# Mutating a nanobody against a CARD domain-containing protein

The target is a CARD domain-containing protein from Plectus sambesii, possibly a single domain of it.

Target sequence: MDELKQKAIRHHYADLVDSINSLRVMDYLANLLSSEEMDSIRKSQLTPQDRTRELIAILFRKNEQLRPFERFIIALEETDINHRAMAKAILKTYVCVLLVRQKTL

Starting nanobody, numbered sequentially along the chain: EVQLVESGGGLVQPGGSLRLSCAASGFTFSSYSMSWVRQAPGKGLEWIGRILPDGLTAYNPSLQSLVTISRDNSKNTLYLQMNSLRAEDTATYYCARYDELELEYDYWGQGTTVTVSS

Modelled complex:
């Protein structure tokens, strides 16, 4: 995943870990995640918070050509209203980070 | 003015296939993400999937094996291919334009009705 897209997600990391249902969000990511990656998140001994940390770590390691950020935003939007609010916040942060980068270059 | 016009609905037998079209006008179609959404009689809206300007697709996981979304930017047309249709696929099917700024669907077509019945 691109560094500026990762930065936008990291800005919301605490809220993501506390608030999202990573199992429901992961169902929308079936075209991106391997069976092994999905199984690692589904392990019964993981806390909901640890599942979210694992999901984000997997997304960060994905090749940018697979569009992991855009797929994650869509997955959040389509899960429910509360996850949609998180998607809006992350995307607004990314636009802000992108605009700052353009000014400093 | 932005317009979206769905077509290709009708009566189809169980196990059949159908291709729906959405003709877009009044905006730069190639710059927008587009979605298909359906509503079965007496039920809420069900998101089918989204296609990005570059053709990348995301699907409702419950429908992923049954549907394919595509676009032809040269014809300003969005498509939905449906296969192995069942009675539960009876619905009104809508195309919608995605607003990247508000993260909402801002324009909808009138819908096209698909009835799956023997």
């Amino acid at each position: 995943m691109d560094e500026l897209k990762q930065k936008a997600i990291r800005h919301h990391y605490a809220d993501l870990v506390d608030s999202i249902n990573s199992l429901r969000v992961m169902d929308y990511l079936a075209n991106l995640l391997s069976s092994e990656e999905m199984d690692s998140i589904r392990k019964s001994q993981l806390t909901p918070q640890d599942r979210t940390r694992e999901l984000i770590a997997i997304l960060f390691r994905k090749n940018e050509q697979l569009r992991p950020f855009e797929r994650f935003i869509i997955a959040l939007e389509e899960t429910d209203i509360n996850h949609r609010a998180m998607a809006k916040a992350i995307l607004k942060t990314y636009v802000c980070v992108l605009l700052v980068r353009q000014k400093t270059l | 003015e932005v317009q979206l016009v769905e077509s290709g609905g009708g009566l189809v037998q169980p196990g059949g296939s159908l291709r729906l079209s959405c003709a877009a006008s009044g905006f730069t179609f190639s710059s927008y993400s587009m979605s298909w959404v359906r509503q079965a009689p007496g039920k809420g809206l069900e998101w089918i999937g989204r296609i990005l300007p570059d053709g990348l697709t995301a699907y409702n996981p419950s429908l992923q094996s049954l549907v394919t979304i595509s676009r032809d930017n040269s014809k300003n047309t969005l498509y939905l291919q449906m296969n192995s249709l069942r009675a539960e696929d009876t619905a009104t099917y809508y195309c919608a334009r995605y607003d990247e700024l508000e993260l909402e669907y801002d324009y909808w077509g009138q819908g096209t009705t698909v009835t799956v019945s023997s």

All structures and changes in binding described here are computed predictions that no measurement has confirmed.

## Round 1

What happens when the binder takes D54S in CDR2 and E100R in CDR3?

The pair is predicted to weaken binding greatly. In the starting design, which remains the baseline, binder Asp54 forms a salt bridge with target Arg67, and Glu100 grazes target Leu91. The variant cannot be placed reliably on the target. Removing two acids and adding a base may suit this arginine- and lysine-bearing surface poorly, but neither mutation can be blamed alone.

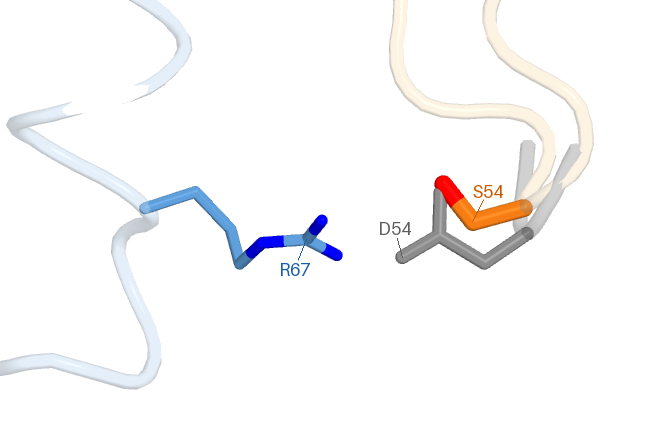
D54S is shown beside target Arg67, with the old side chain gray, the new one orange and the target blue. In every panel, a dashed line is a polar contact in that particular model; only those that persist from model to model count as bonds in the text.

## Round 2

How does the binder fare with A58I in CDR2 and E104Y in CDR3?

The calculation strongly disfavors them, and the baseline stays. Binder Ala58 rests against target Ile74, while Glu104 pairs with target Lys88. Isoleucine needs more room than alanine, and tyrosine cannot form a salt bridge. Either could matter, but the variant yields no trustworthy complex to inspect.

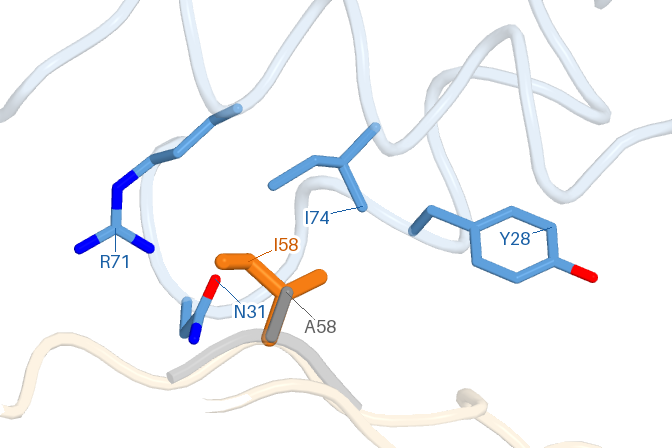
A58I is shown with target Tyr28, Asn31, Arg71 and Ile74.

## Round 3

What if E104Y comes with R50N in CDR2?

This pair is predicted to be highly deleterious and is dropped. Binder Arg50 lies against target Ile74 and forms salt bridges with target Glu77 and Glu78. Short, neutral asparagine probably cannot fill either role, though the new arrangement is uncertain. Since E104Y is present again, the effect of R50N is not isolated.

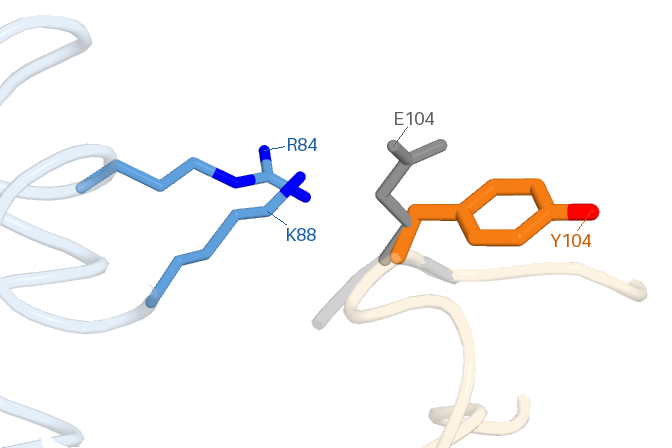
E104Y is laid onto the earlier design's pose near target Arg84 and Lys88.

## Round 4

What does A58V do on its own in CDR2?

It is predicted to improve binding and joins the baseline. Binder Val58 keeps alanine's contact with target Ile74 and also reaches target Arg71. The likely explanation is that a modestly larger hydrophobic side chain fills spare space. Although arginine is charged at its tip, its carbon stem offers a surface for such packing.

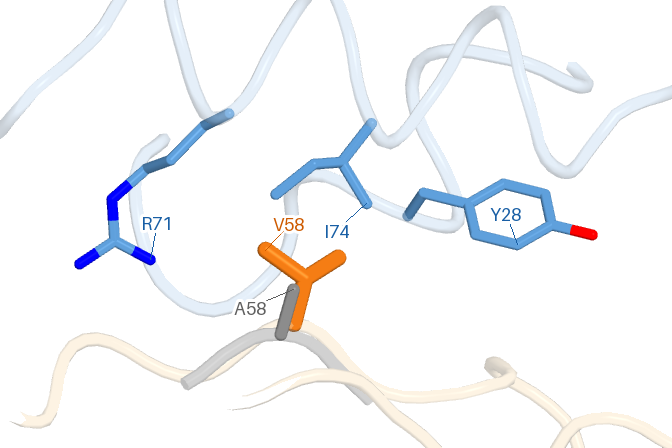
A58V is shown with target Tyr28, Arg71 and Ile74.

## Round 5

How does CDR3 respond to the neighboring mutations L103D and E104S?

They are computed to be very unfavorable, so neither is kept. In the baseline, binder Leu103 sits against target Lys88 and Leu91 and makes a backbone hydrogen bond to target Arg84, which binder Glu104 now only brushes. No dependable binding mode emerges for the variant. Putting a short, charged aspartate on a hydrophobic contact is a plausible cause, though the serine may contribute.

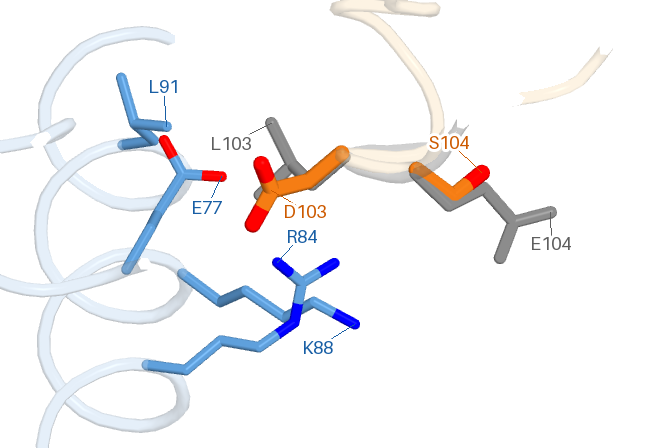
L103D and E104S are overlaid on the earlier pose with target Glu77, Arg84, Lys88 and Leu91.

## Round 6

What follows from D54Q in CDR2 together with L103M in CDR3?

The pair is predicted to strengthen binding, and both enter the baseline. Binder Gln54 trades the salt bridge with target Arg67 for packing against it. Met103 retains leucine's contacts and adds target Glu77 and Ala87, perhaps because its flexible, unbranched chain fits between the helices.

Elsewhere, binder Leu52 meets target Arg67, Leu56 meets target Leu66, and Thr57 gains a hydrogen bond to target Asn31. The credit cannot be divided between the two mutations.

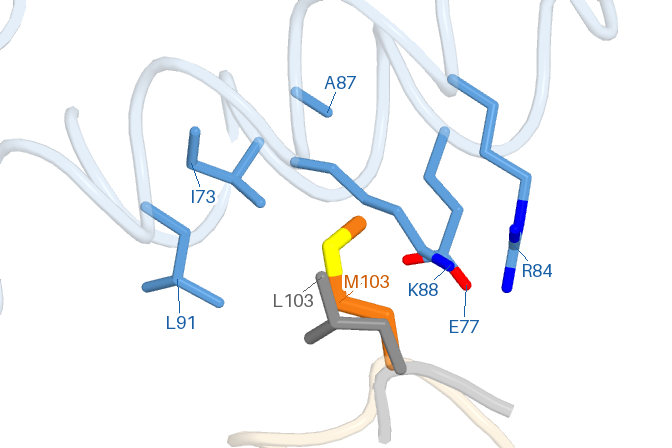
L103M is shown among target Ile73, Glu77, Arg84, Ala87, Lys88 and Leu91.

## Round 7

What is the effect of L56R in CDR2 with E102S in CDR3?

They are predicted to impair binding severely and are set aside. Binder Leu56 nestles against target Leu66, Arg67 and Arg71, whereas Glu102 only skims target Arg84 and Lys88. The variant's placement is unresolved, but an arginine at position 56 might be repelled by the target's arginines. Losing Glu102 could also remove some longer-range attraction.

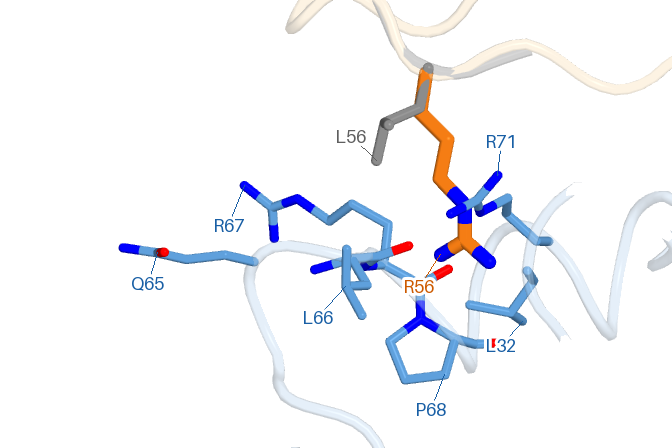
L56R is laid onto the earlier pose with target Leu32, Gln65, Leu66, Arg67, Pro68 and Arg71.

## Round 8

How does the single CDR2 mutation L52F turn out?

It is strongly disfavored by the calculation, so leucine stays. Binder Leu52 contacts target Arg67, and the phenylalanine ring extends this to target Glu70, Arg71 and Ile74. Binder Gln54 gains a hydrogen bond to target Arg67, while Thr57 loses one to target Asn31. These changes do not explain so large a setback, a reminder that more contact need not mean a better design.

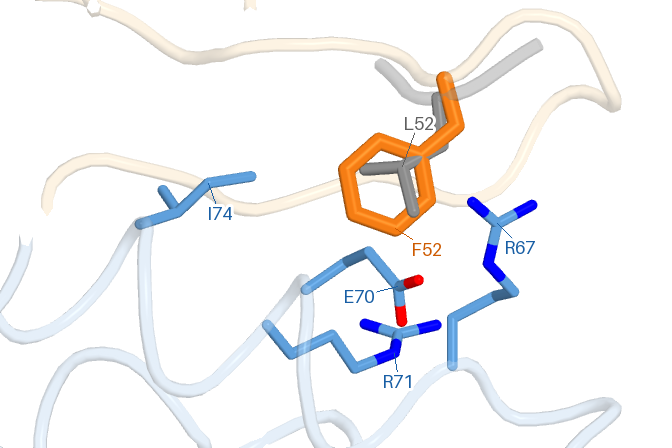
L52F is shown with target Arg67, Glu70, Arg71 and Ile74.

## Round 9

What comes of T57D in CDR2 and L101V in CDR3?

The combination is predicted to weaken binding sharply, leaving the baseline unchanged. Binder Thr57 hydrogen-bonds to target Asn31 through both backbone and side chain, whereas Asp57 makes only backbone bonds, to target Asn31 and Arg71. Val101 loses leucine's faint contact with target Leu91 and Val95. Binder Leu52 also leaves target Arg67, and Leu56 leaves target Leu66, suggesting that CDR2 sits differently.

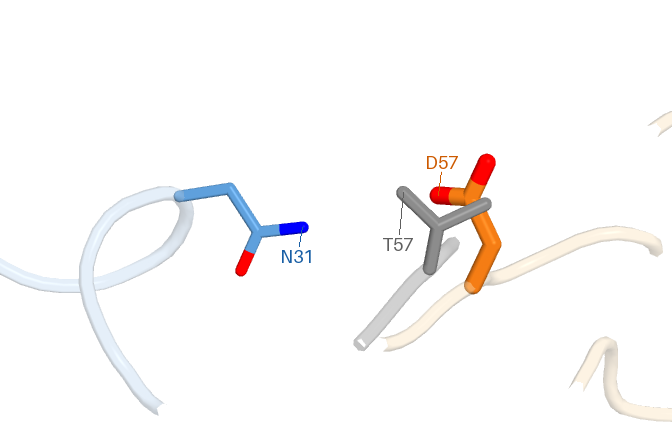
T57D is shown beside target Asn31.

## Round 10

What does M103N alone do in CDR3?

It is computed to be highly unfavorable, and methionine is retained. Binder Met103 spans target Glu77, Ala87, Lys88 and Leu91, with a backbone hydrogen bond to target Arg84. With asparagine, the binder has no well-defined position. This isolated mutation suggests that the site needs nonpolar bulk that a short amide cannot supply.

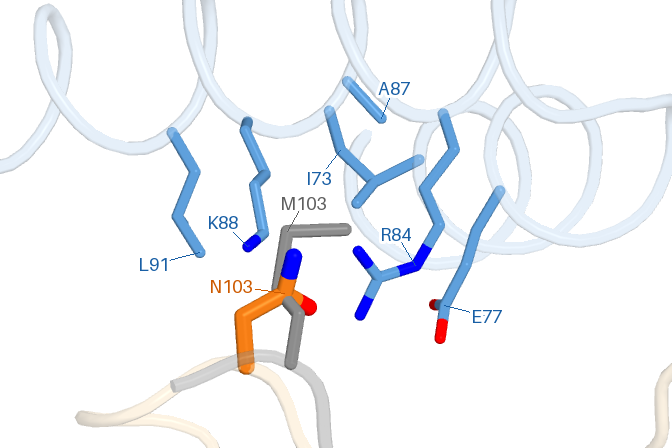
M103N is overlaid on the earlier pose with target Ile73, Glu77, Arg84, Ala87, Lys88 and Leu91.

## Round 11

How do R50L and L56Y, both in CDR2, affect the design?

They are predicted to be strongly deleterious and are discarded. Leucine might preserve binder Arg50's packing with target Ile74, but cannot replace its salt bridges to target Glu77 and Glu78. Tyrosine may be too bulky where binder Leu56 meets target Leu66, Arg67 and Arg71. Without a reliable structure for the variant, both remain inferences.

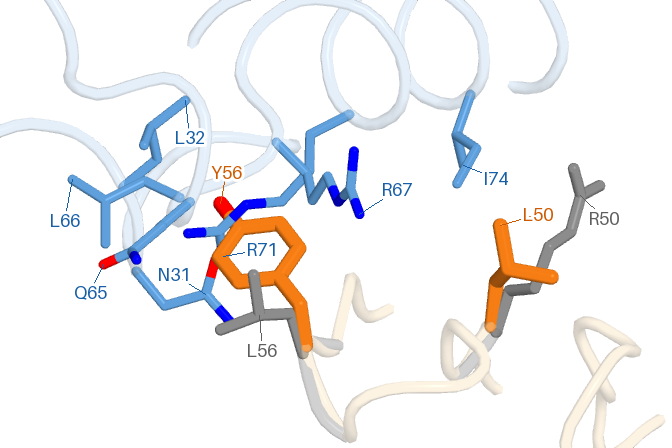
L56Y and R50L are laid onto the earlier pose with target Asn31, Leu32, Gln65, Leu66, Arg67, Arg71 and Ile74.

## Round 12

What happens with Y59S in CDR2?

It is predicted to be roughly neutral, and the baseline keeps tyrosine. Binder Tyr59 lies at the fringe of target Tyr28 and Asn31, and serine still grazes Tyr28. Binder Thr57 loses its hydrogen bonds to target Asn31, which suggests that neither these bonds nor the ring at position 59 is essential.

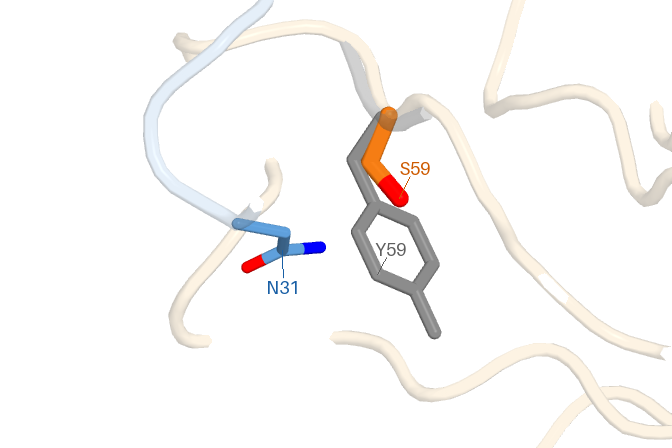
Y59S is shown near target Asn31.

## Round 13

How does CDR2 respond to V58F?

The mutation is predicted to impair binding greatly, so valine remains. Binder Val58 now tucks against target Tyr28, Arg71 and Ile74, while the phenylalanine variant finds no convincing fit. Since valine is favored over alanine, the space seems to reward a little extra bulk yet be too small for a ring.

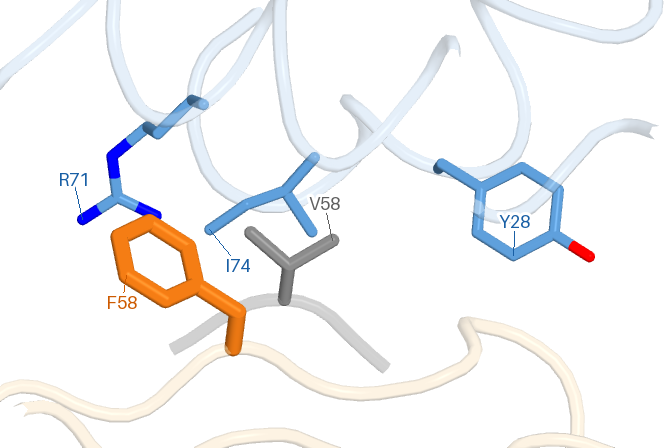
V58F is shown with target Tyr28, Arg71 and Ile74.

## Round 14

What results from R50K in CDR2 and M103E in CDR3?

The calculation heavily disfavors the pair, and neither is carried forward. The new contacts cannot be assigned with confidence. Lysine keeps binder Arg50's charge but lacks the broad, flat tip that may help it engage target Glu77 and Glu78 together. Glutamate at position 103 would bring a negative charge near target Glu77, where methionine provides nonpolar packing. Either mutation could be responsible.

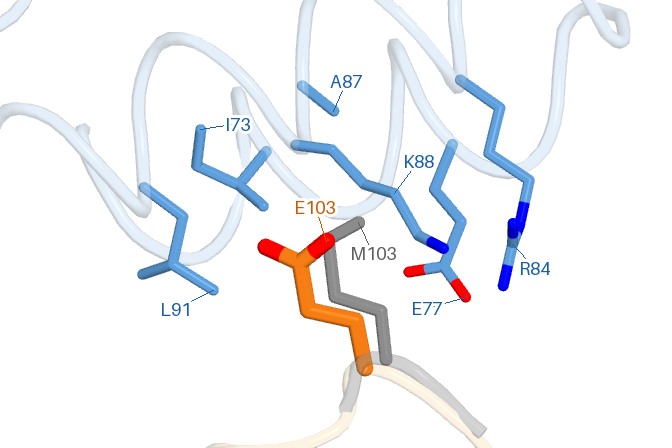
M103E is overlaid on the earlier pose among target Ile73, Glu77, Arg84, Ala87, Lys88 and Leu91.

## Round 15

What about L56F in CDR2 combined with Y98H in CDR3?

Together they are computed to be very unfavorable, and the baseline holds. Phenylalanine may crowd the spot where binder Leu56 touches target Leu66, Arg67 and Arg71. Binder Tyr98 both leans on and hydrogen-bonds to target Glu77, which the shorter histidine might not reach. The modelled complex is too uncertain to test either idea.

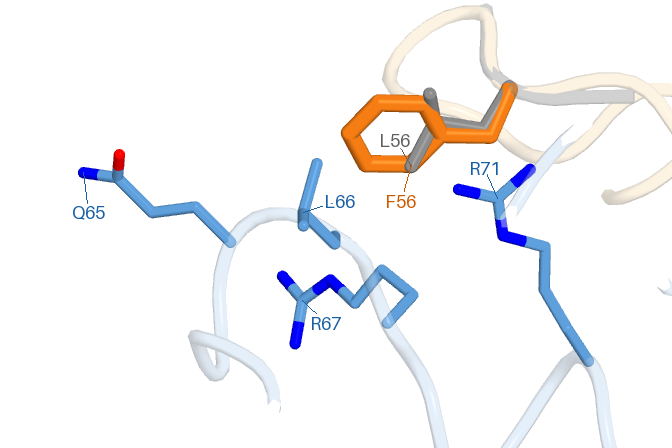
L56F is laid onto the earlier pose with target Gln65, Leu66, Arg67 and Arg71.

## Round 16

How does the binder fare with T57S in CDR2 and M103F in CDR3?

The pair is predicted to weaken binding and is not adopted. Binder Ser57 lacks threonine's hydrogen bonds to target Asn31 and only brushes that residue and target Arg71. Phe103 keeps the backbone bond to target Arg84 and the packing with Lys88 and Leu91, but loses target Glu77 and Ala87. A rigid ring may follow this surface less closely than methionine, although T57S could share the blame.

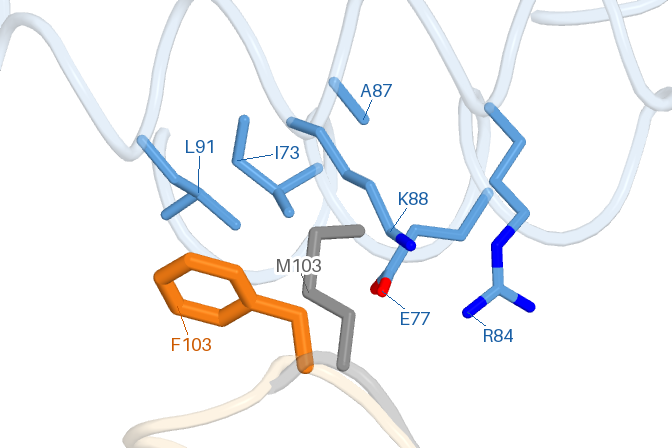
M103F is shown with target Ile73, Glu77, Arg84, Ala87, Lys88 and Leu91.

## Round 17

What do E100M and Y105D do together in CDR3?

They are predicted to be beneficial, and both join the baseline. Where binder Glu100 only grazes target Leu91, Met100 settles against target Leu91 and Glu70. Binder Tyr105 has marginal contact with target Glu78, and Asp105 has no persistent partner on the target. Replacing an acid with a hydrophobic chain near target Glu70 is a plausible source of the gain, but neither mutation is tested alone.

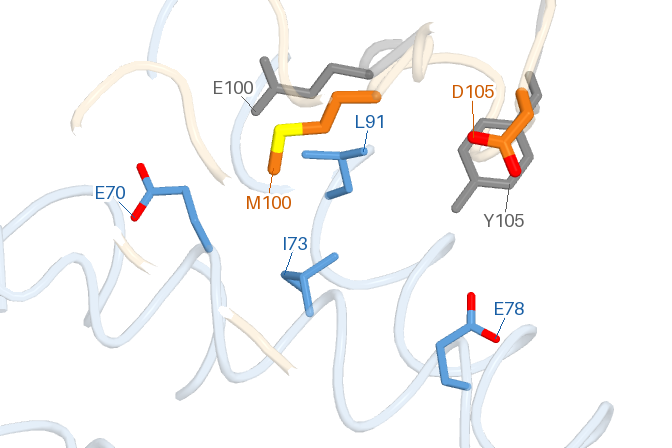
E100M and Y105D are shown with target Glu70, Ile73, Glu78 and Leu91.

## The resulting design

The best design carries D54Q, A58V, E100M, L103M and Y105D. It is predicted to be far better than the start, and its interface is modelled with confidence.

Final sequence: EVQLVESGGGLVQPGGSLRLSCAASGFTFSSYSMSWVRQAPGKGLEWIGRILPQGLTVYNPSLQSLVTISRDNSKNTLYLQMNSLRAEDTATYYCARYDMLEMEDDYWGQGTTVTVSS

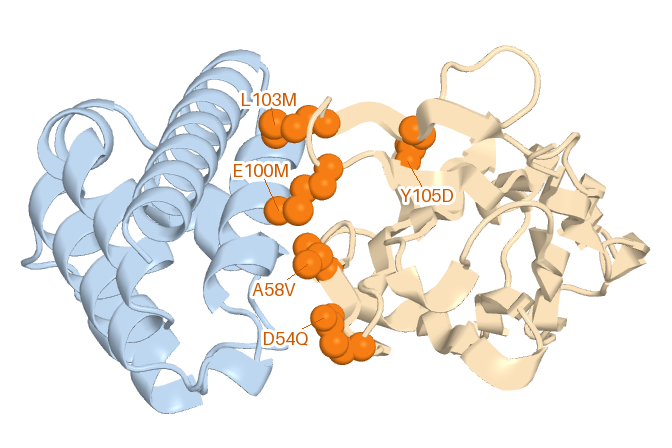
The final complex is shown with the target pale blue, the binder pale orange and the side chains that differ from the start as orange spheres.

## What the predictions favor

At the center of the interface, the predictions favor keeping binder Arg50 against target Glu77 and Glu78, with binder Tyr98 hydrogen-bonded to Glu77. Every replacement at these positions is disfavored, though always alongside another mutation. The binder's framework adds Trp47 on target Tyr28, Ile74 and Glu78, and Pro61 on target Asp27 and Tyr28, neither of which is varied.

Around target Arg67, Arg71 and Ile74, the preference is for moderately sized aliphatic side chains: binder Leu52, Leu56 and Val58. Binder position 54 can be a neutral glutamine, at least together with L103M. Near target Leu91, the favored designs use flexible, hydrophobic methionine at binder position 103 and also at 100, while the side chain at 59 appears to matter little.

The predictions argue most clearly against phenylalanine at binder positions 52 and 58 and asparagine at 103. Paired mutations also caution against rings or arginine at 56, acids at 103, and replacing Thr57.